Biochemist: The target is the RQC P-site tRNA stabilizing factor from Desulfurellales: MRLDQFLKETRIIKRRTLAKQMCDEGFVLINSKKAKASYEVKIGDIIDIYFKQKKIKYRIESIPQKGTRKNEASEYYTLLGEEYYE

The starting antibody Fv, with each chain numbered sequentially, is: VH: QVQLVESGGGVVRPGRSLRLSCAASGFTFSKYSMNWVRQAPGKGLEWVAYISKRSKRIYYRDSVKGRFTISRDDSKNTLYLQMNSLRTEDTAVYYCARNGHEKYRGSTIDTGMDVWGLGTTVTVSS VL: DIVMTQSPLSLSVTPGEPASISCRSSQSLNFSEDVAMLDWYLQKPGHSPQLLIYLVSNRASGVPDRFSGSGSGTEYTLKISRVEAEDVGVYYCMQSDFVPPTFGQGTKLEIK

Co-folded model of the target and the binder:
Amino acid sequence: MRLDQFLKETRIIKRRTLAKQMCDEGFVLINSKKAKASYEVKIGDIIDIYFKQKKIKYRIESIPQKGTRKNEASEYYTLLGEEYYE
Amino acid sequence: QVQLVESGGGVVRPGRSLRLSCAASGFTFSKYSMNWVRQAPGKGLEWVAYISKRSKRIYYRDSVKGRFTISRDDSKNTLYLQMNSLRTEDTAVYYCARNGHEKYRGSTIDTGMDVWGLGTTVTVSS
Amino acid sequence: DIVMTQSPLSLSVTPGEPASISCRSSQSLNFSEDVAMLDWYLQKPGHSPQLLIYLVSNRASGVPDRFSGSGSGTEYTLKISRVEAEDVGVYYCMQSDFVPPTFGQGTKLEIK
């Protein structure tokens, strides 16, 4: 599954176009490296998302099925932490 | 007594440059994040640029990236906006605005823009 | 960019009556139990904007307690329990969780 689609399907970012924009602008990292929206996500990947004054870190636990909604967004990832910038 | 005063606005042709200044007084300027916000005639508010304390983080709206540069001189209590390659759509009143800050979950975070200047007018027309 | 959509765009209120302005974001502003960076501003005719509410529900210094803010996720509301003549102007919500920070389009409040 593409990174932008994973962010949308899990409701971390509601719209796929916003998820793609954030990846393109360098606000999304996979395993501490800037990631393209087209990156193929894997179980165990670490996502860092940079917001205006904080970052949030997630670990991918499972990958949602396309076109089928399973519903509990939190089943697909674990929130590892969040940190406000200095 | 807390005050922000913008200056440097004017009338220029497209492609020219202007430098806006914002003089701060009545507070410790170096402890606050700062913004430029603009308002085109008869239109709503539009955020332009942000600079954090110690200039560690700087953000721009996409339409001004590469043309505008926000900076601050804490020794002079002054915020700046260098505006290059001006376009007619940059025509607006430009406000300088200070973020408040509070402790939240053990960190100091920016809050809303609690002090605003009166604005300085930039008109870009041919 | 996050789109902030205000409703209504204009309202006319009898003095002493309540008013309510909503603001909807194109993206949830809550990611955990953190408070959203959602502000409300008032611009009175001929004046600079002034902060009314920050962090969804905190009144700025000097703002009367007849102003209150609430909401979460994508839905936020500013309420004025009893509108006064001095409350006329344009009200803006703004999110600053995402870069760039974005304002709503404004709600003009007038007295009937």

Structural biologist: All structures and effects here come from comparing computed predictions, not from measurements.

Biochemist: Light E33 has no steady target contact, and light M37 grazes target Q53. What do light E33K and M37E do to the strength of the complex?

Structural biologist: They are predicted to strengthen it, and both carry forward. Light E37 packs against and hydrogen-bonds to target Q53, whose amide probably prefers a polar partner. Light K33 makes no steady contact, though it may contribute.

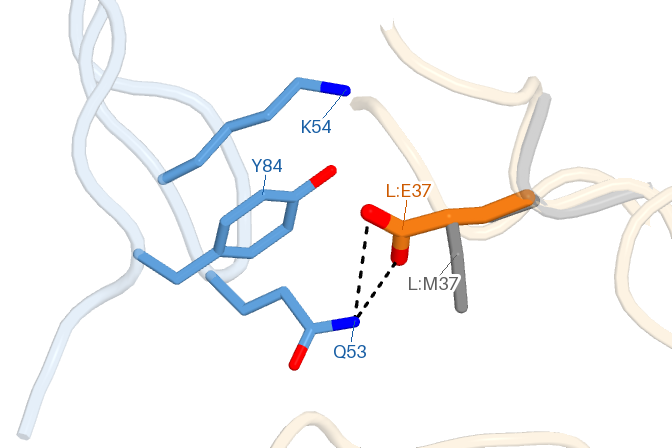
Light M37E near target Q53, K54 and Y84, with the old side chain gray, the new one orange and target residues blue. The close-ups each come from a single predicted structure, whose polar contacts are dashed; a bond that most other predictions lack is treated as absent in the text.

Biochemist: Heavy S52 lacks a steady partner, while light E37 bonds to target Q53. What affinity change is expected for heavy S52R with light E37L?

Structural biologist: A large predicted decrease. Heavy R52 reaches the backbone of target Y85 and E86, but leucine cannot keep the hydrogen bond to target Q53, which may matter more.

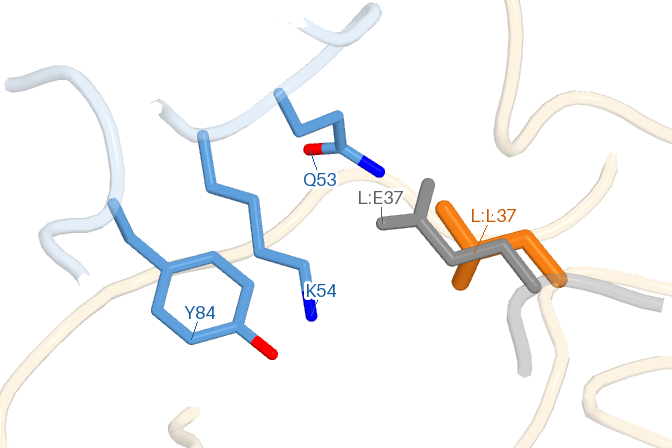
Light E37L beside target Q53, K54 and Y84.

Biochemist: Heavy Y50 rests against target K52, and heavy I109 against target Y84. My colleague asks whether a variant with heavy Y50A and I109T binds more poorly or more strongly.

Structural biologist: Far more poorly, by prediction. No reliable pose emerges, so I can only suspect that the smaller side chains sacrifice useful packing.

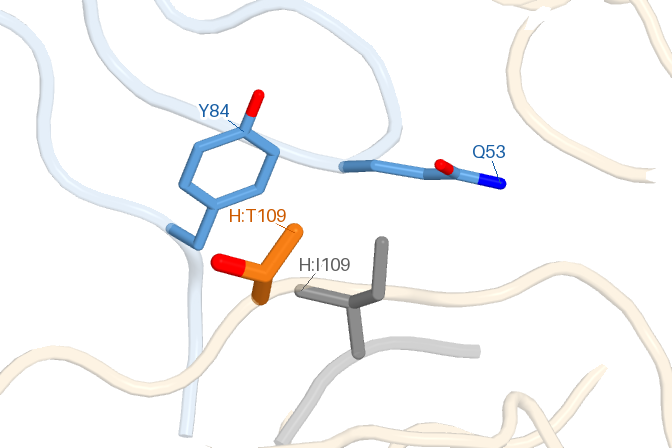
Heavy I109T with target Q53 and Y84.

Biochemist: Light F31 brushes target I12 and Y58. Light D97 has a backbone bond to target K52 and a salt bridge to target K54. How do light F31L and D97L affect the complex?

Structural biologist: They strengthen it in the model and join the best design so far. Both leucines pack against target F51. Light L31 also contacts target I12 and bonds through its backbone to target Y58, while light L97 keeps its predecessor's backbone bond. Together they probably cover this hydrophobic patch better.

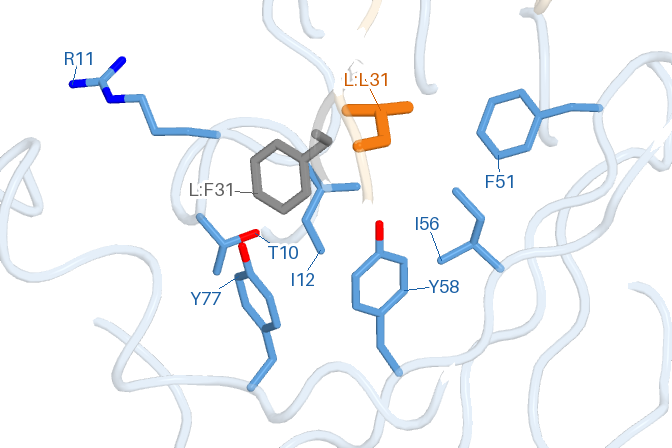
Light F31L among target I12, F51, I56 and Y58.

Biochemist: Heavy S107 touches target Y84, and light P101 touches target K52. What should happen to affinity with heavy S107K and light P101D?

Structural biologist: No notable change is predicted, and neither is kept. Heavy K107 adds contact with target E86, and light D101 forms a salt bridge with target K52. The cost of stripping water from these charges may cancel the gains.

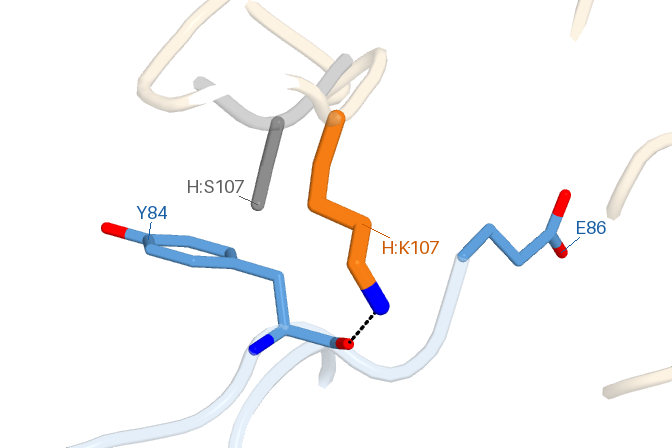
Heavy S107K beside target Y84 and E86.

Biochemist: Heavy Y50K and light L31P replace a tyrosine on target K52 and a leucine on target I12 and F51. In your opinion, how does binding compare with the best design so far?

Structural biologist: It is predicted to be much weaker. Heavy K50 puts a positive charge beside target K52, and light P31 loses the contacts with target I12 and Y58. Repulsion, proline's constrained backbone or both could be responsible.

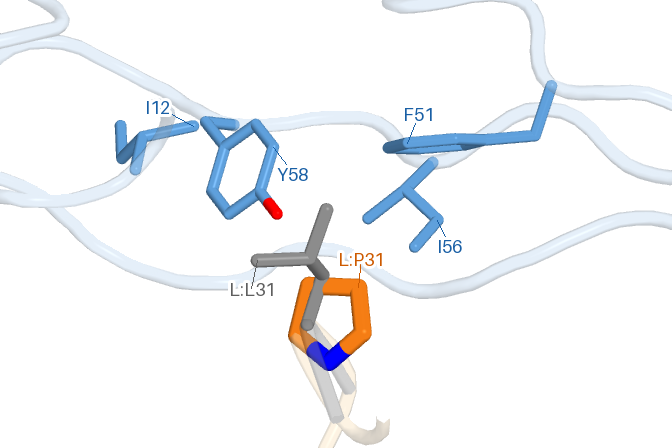
Light L31P among target I12, F51, I56 and Y58.

Biochemist: Light L31F and E37M restore starting residues, replacing that same leucine and the glutamate on target Q53. What happens to the complex?

Structural biologist: Its computed strength falls sharply. Light F31 sits against target K54 and Y84, away from the leucine's patch, and light M37 only skims target Q53. Heavy I109 also leaves target Y84, suggesting a wider disturbance.

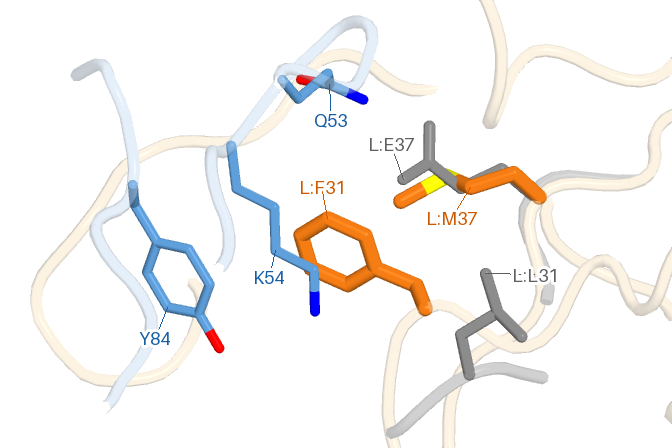
Light L31F and E37M near target Q53, K54 and Y84, with the old binder laid onto the new pose.

Biochemist: Heavy R57 contacts target Y85 and the target K52 backbone, while light E37 holds target Q53. What is the expected affinity change for heavy R57V with light E37D?

Structural biologist: A decrease is expected. Heavy V57 has no steady contact, and light D37 keeps the hydrogen bond but loses the packing. Shorter reach at either position could explain it.

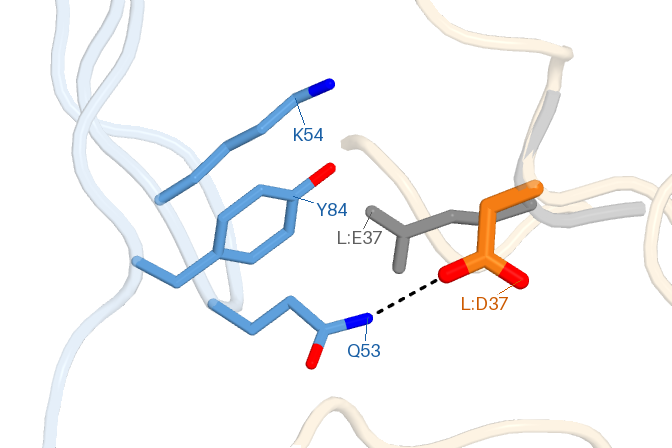
Light E37D beside target Q53, K54 and Y84.

Biochemist: Heavy K53 has no stable partner, and light S32 lies against target I56 and L79. My colleague wonders how a variant with heavy K53R and light S32G compares.

Structural biologist: It is predicted to bind more strongly and becomes the best design so far. Heavy R53 and R57 both form salt bridges with target E86. Light G32 makes little contact, but neighboring light K33 gains a backbone bond to target E82. Arginine's reach and glycine's flexibility may both help.

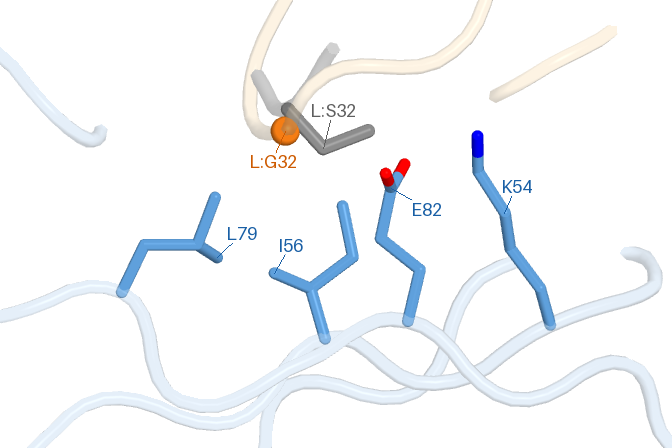
Light S32G near target K54, I56, L79 and E82.

Biochemist: Heavy I109 leans on target Y84, and light D34 hydrogen-bonds to target E82 and Y84. What do heavy I109E and light D34Y do to the complex?

Structural biologist: They greatly weaken it in the prediction. Heavy E109 bonds to target Y84, while light Y34 contacts target L79 and E82 but loses both hydrogen bonds. That loss, or charge replacing a hydrophobic contact, may be costly.

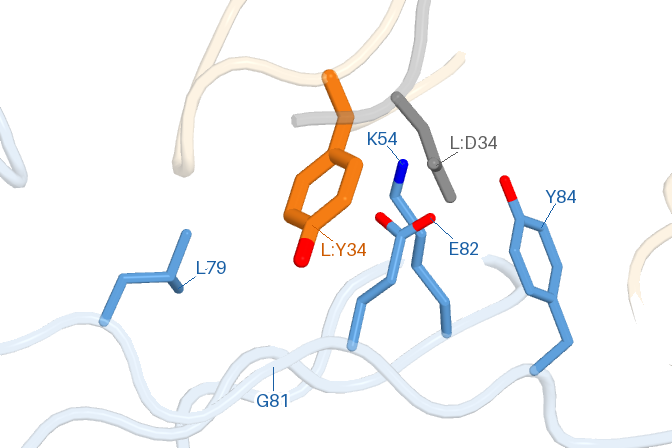
Light D34Y near target K54, L79, E82 and Y84.

Biochemist: Heavy D110 pairs with target K52, which light S96 scarcely reaches. What affinity change do you expect from heavy D110V and light S96D?

Structural biologist: None to speak of in the model, so neither carries forward. Light D96 takes over the salt bridge, and heavy V110 retains a backbone bond to target Q53. One acid apparently substitutes for the other.

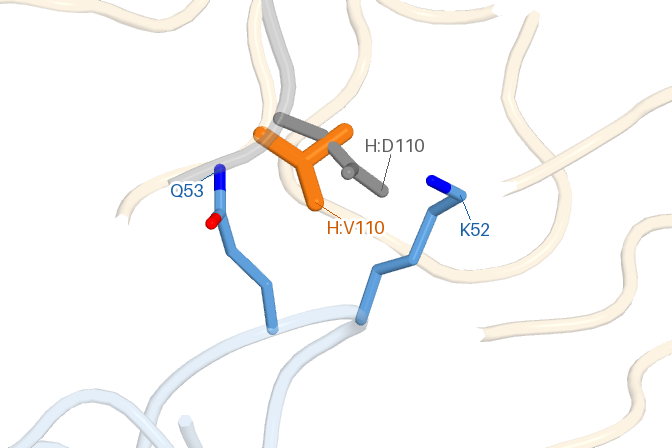
Heavy D110V beside target K52 and Q53.

Biochemist: Light G32 skims target I56, L79 and E82, and light L97 covers target F51. With light G32N and L97R, would you expect poorer, comparable or stronger binding?

Structural biologist: Much poorer binding is predicted. Light R97 still contacts target F51 but approaches the like-charged target K54. Light N32 meets target L79, and light L31 loses target F51. Repulsion and a less flexible loop are both plausible causes.

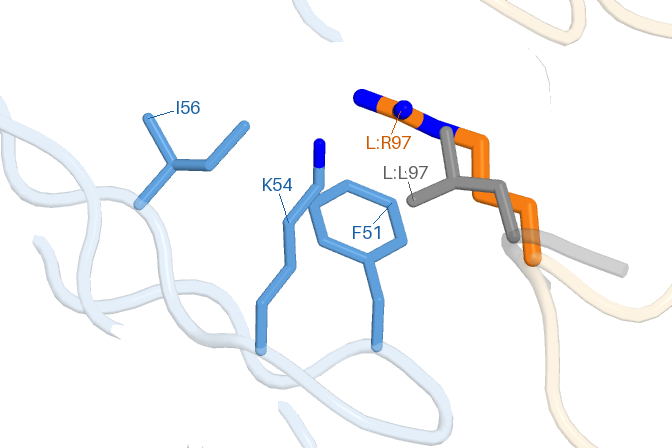
Light L97R beside target F51, K54 and I56.

Biochemist: Light L31 engages target I12, F51 and Y58, and light K33 now contacts target L79 and E82. How do light L31F and K33D change the complex's strength?

Structural biologist: They lower its predicted strength. Light F31 packs into the hydrophobic patch but lacks the bond to target Y58. Light D33 loses its contacts, perhaps repelled by target E82, and light D34 loses its hydrogen bonds.

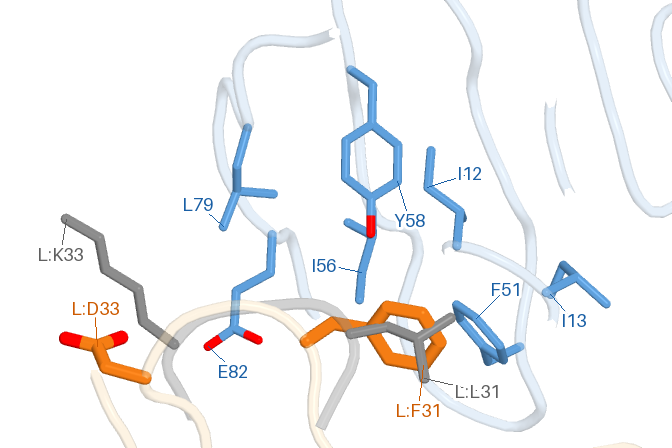
Light L31F and K33D with target I12, F51, Y58, L79 and E82.

Biochemist: Heavy R54 makes no lasting contact, and light L31 sits on target I12 and F51. What is the expected affinity change for heavy R54G with light L31I?

Structural biologist: A computed decrease. Light I31 contacts target F51 and I56 but loses target I12 and Y58, so branching nearer the backbone may fit less well. Heavy G54 has no steady contact, but could act indirectly.

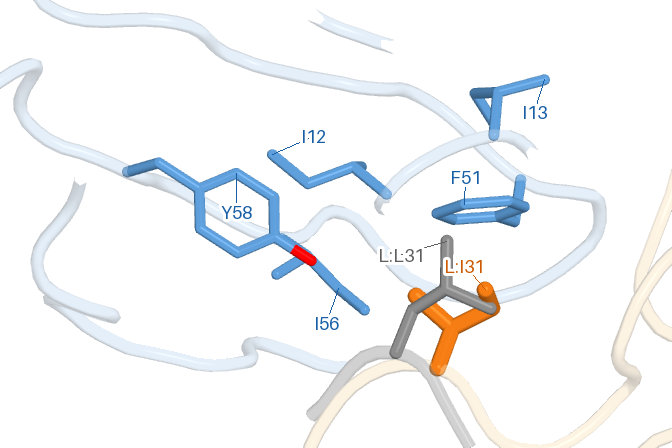
Light L31I among target I12, F51, I56 and Y58.

Biochemist: Heavy S107 now only brushes target Y84 and E86, while light E37 still bonds to target Q53. What should I tell my colleague about heavy S107R with light E37L?

Structural biologist: That this variant is predicted to bind more poorly. Heavy R107 gains a salt bridge to target E83, but the light chain's bond to target Q53 disappears, as do the salt bridges from heavy R57 and D110. The losses probably outweigh the gain.

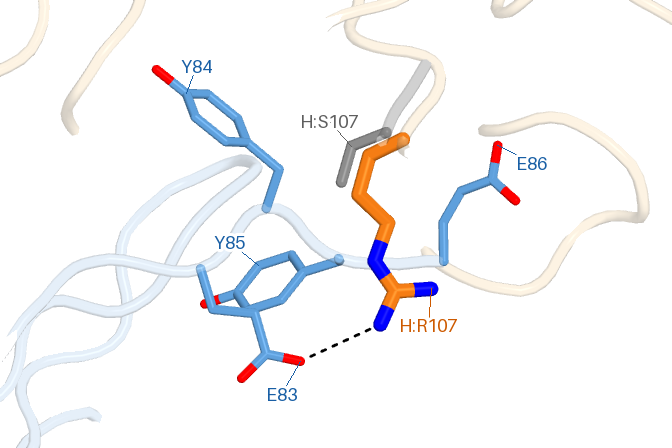
Heavy S107R near target E83, Y84, Y85 and E86.

Biochemist: Heavy I109 contacts target Y84, and light V99 contacts target K52. What do heavy I109D and light V99K do to the complex?

Structural biologist: They are predicted to weaken it severely. The pose is too uncertain to assign contacts, but both swaps put charge where nonpolar side chains packed, and the lysine might repel target K52.

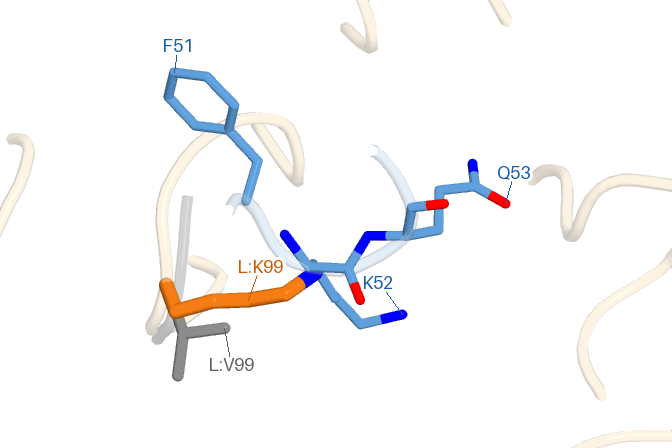
Light V99K near target F51, K52 and Q53, with the variant laid onto the earlier design's pose.

Biochemist: Heavy Y50F and I109L change residues resting on target K52 and Y84, respectively. What happens to expected affinity?

Structural biologist: Predicted affinity stays about the same, and neither swap is kept. Both contacts survive, and heavy L109 also touches target Q53. An aromatic ring and an aliphatic side chain seem sufficient here.

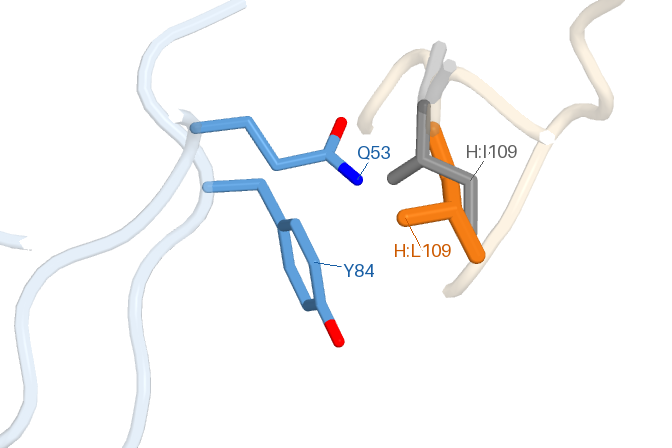
Heavy I109L beside target Q53 and Y84.

Biochemist: Which design is best overall?

Structural biologist: The one carrying heavy K53R and light F31L, S32G, E33K, M37E and D97L. It is predicted to bind far better than the start, with a confidently modelled interface: VH: QVQLVESGGGVVRPGRSLRLSCAASGFTFSKYSMNWVRQAPGKGLEWVAYISRRSKRIYYRDSVKGRFTISRDDSKNTLYLQMNSLRTEDTAVYYCARNGHEKYRGSTIDTGMDVWGLGTTVTVSS VL: DIVMTQSPLSLSVTPGEPASISCRSSQSLNLGKDVAELDWYLQKPGHSPQLLIYLVSNRASGVPDRFSGSGSGTEYTLKISRVEAEDVGVYYCMQSLFVPPTFGQGTKLEIK

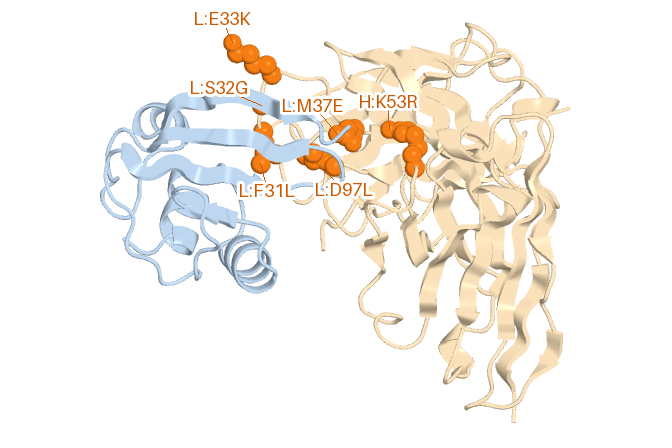
The whole final complex, with the target pale blue, the binder pale orange and side chains that differ from the start as orange spheres.

Biochemist: What does this target want from a binder?

Structural biologist: The swaps come in pairs, so individual preferences are inferences. The predictions favor leucines at light 31 and 97, alongside light F98, on the hydrophobic patch around target F51. They favor glutamate at light 37 for target Q53, and an aliphatic residue at heavy 109 against target Y84. Target K52 suits an aromatic at heavy 50, with heavy Y59 and light V99 packing alongside.

Toward the target's acidic end, they favor arginines at heavy 53 and 57 for target E86, and a loop of light G32, K33 and D34 by target E82. They disfavor positive charges near target K52 and K54, small polar or acidic residues at heavy 109, and trading established packing or hydrogen bonds for new contacts elsewhere.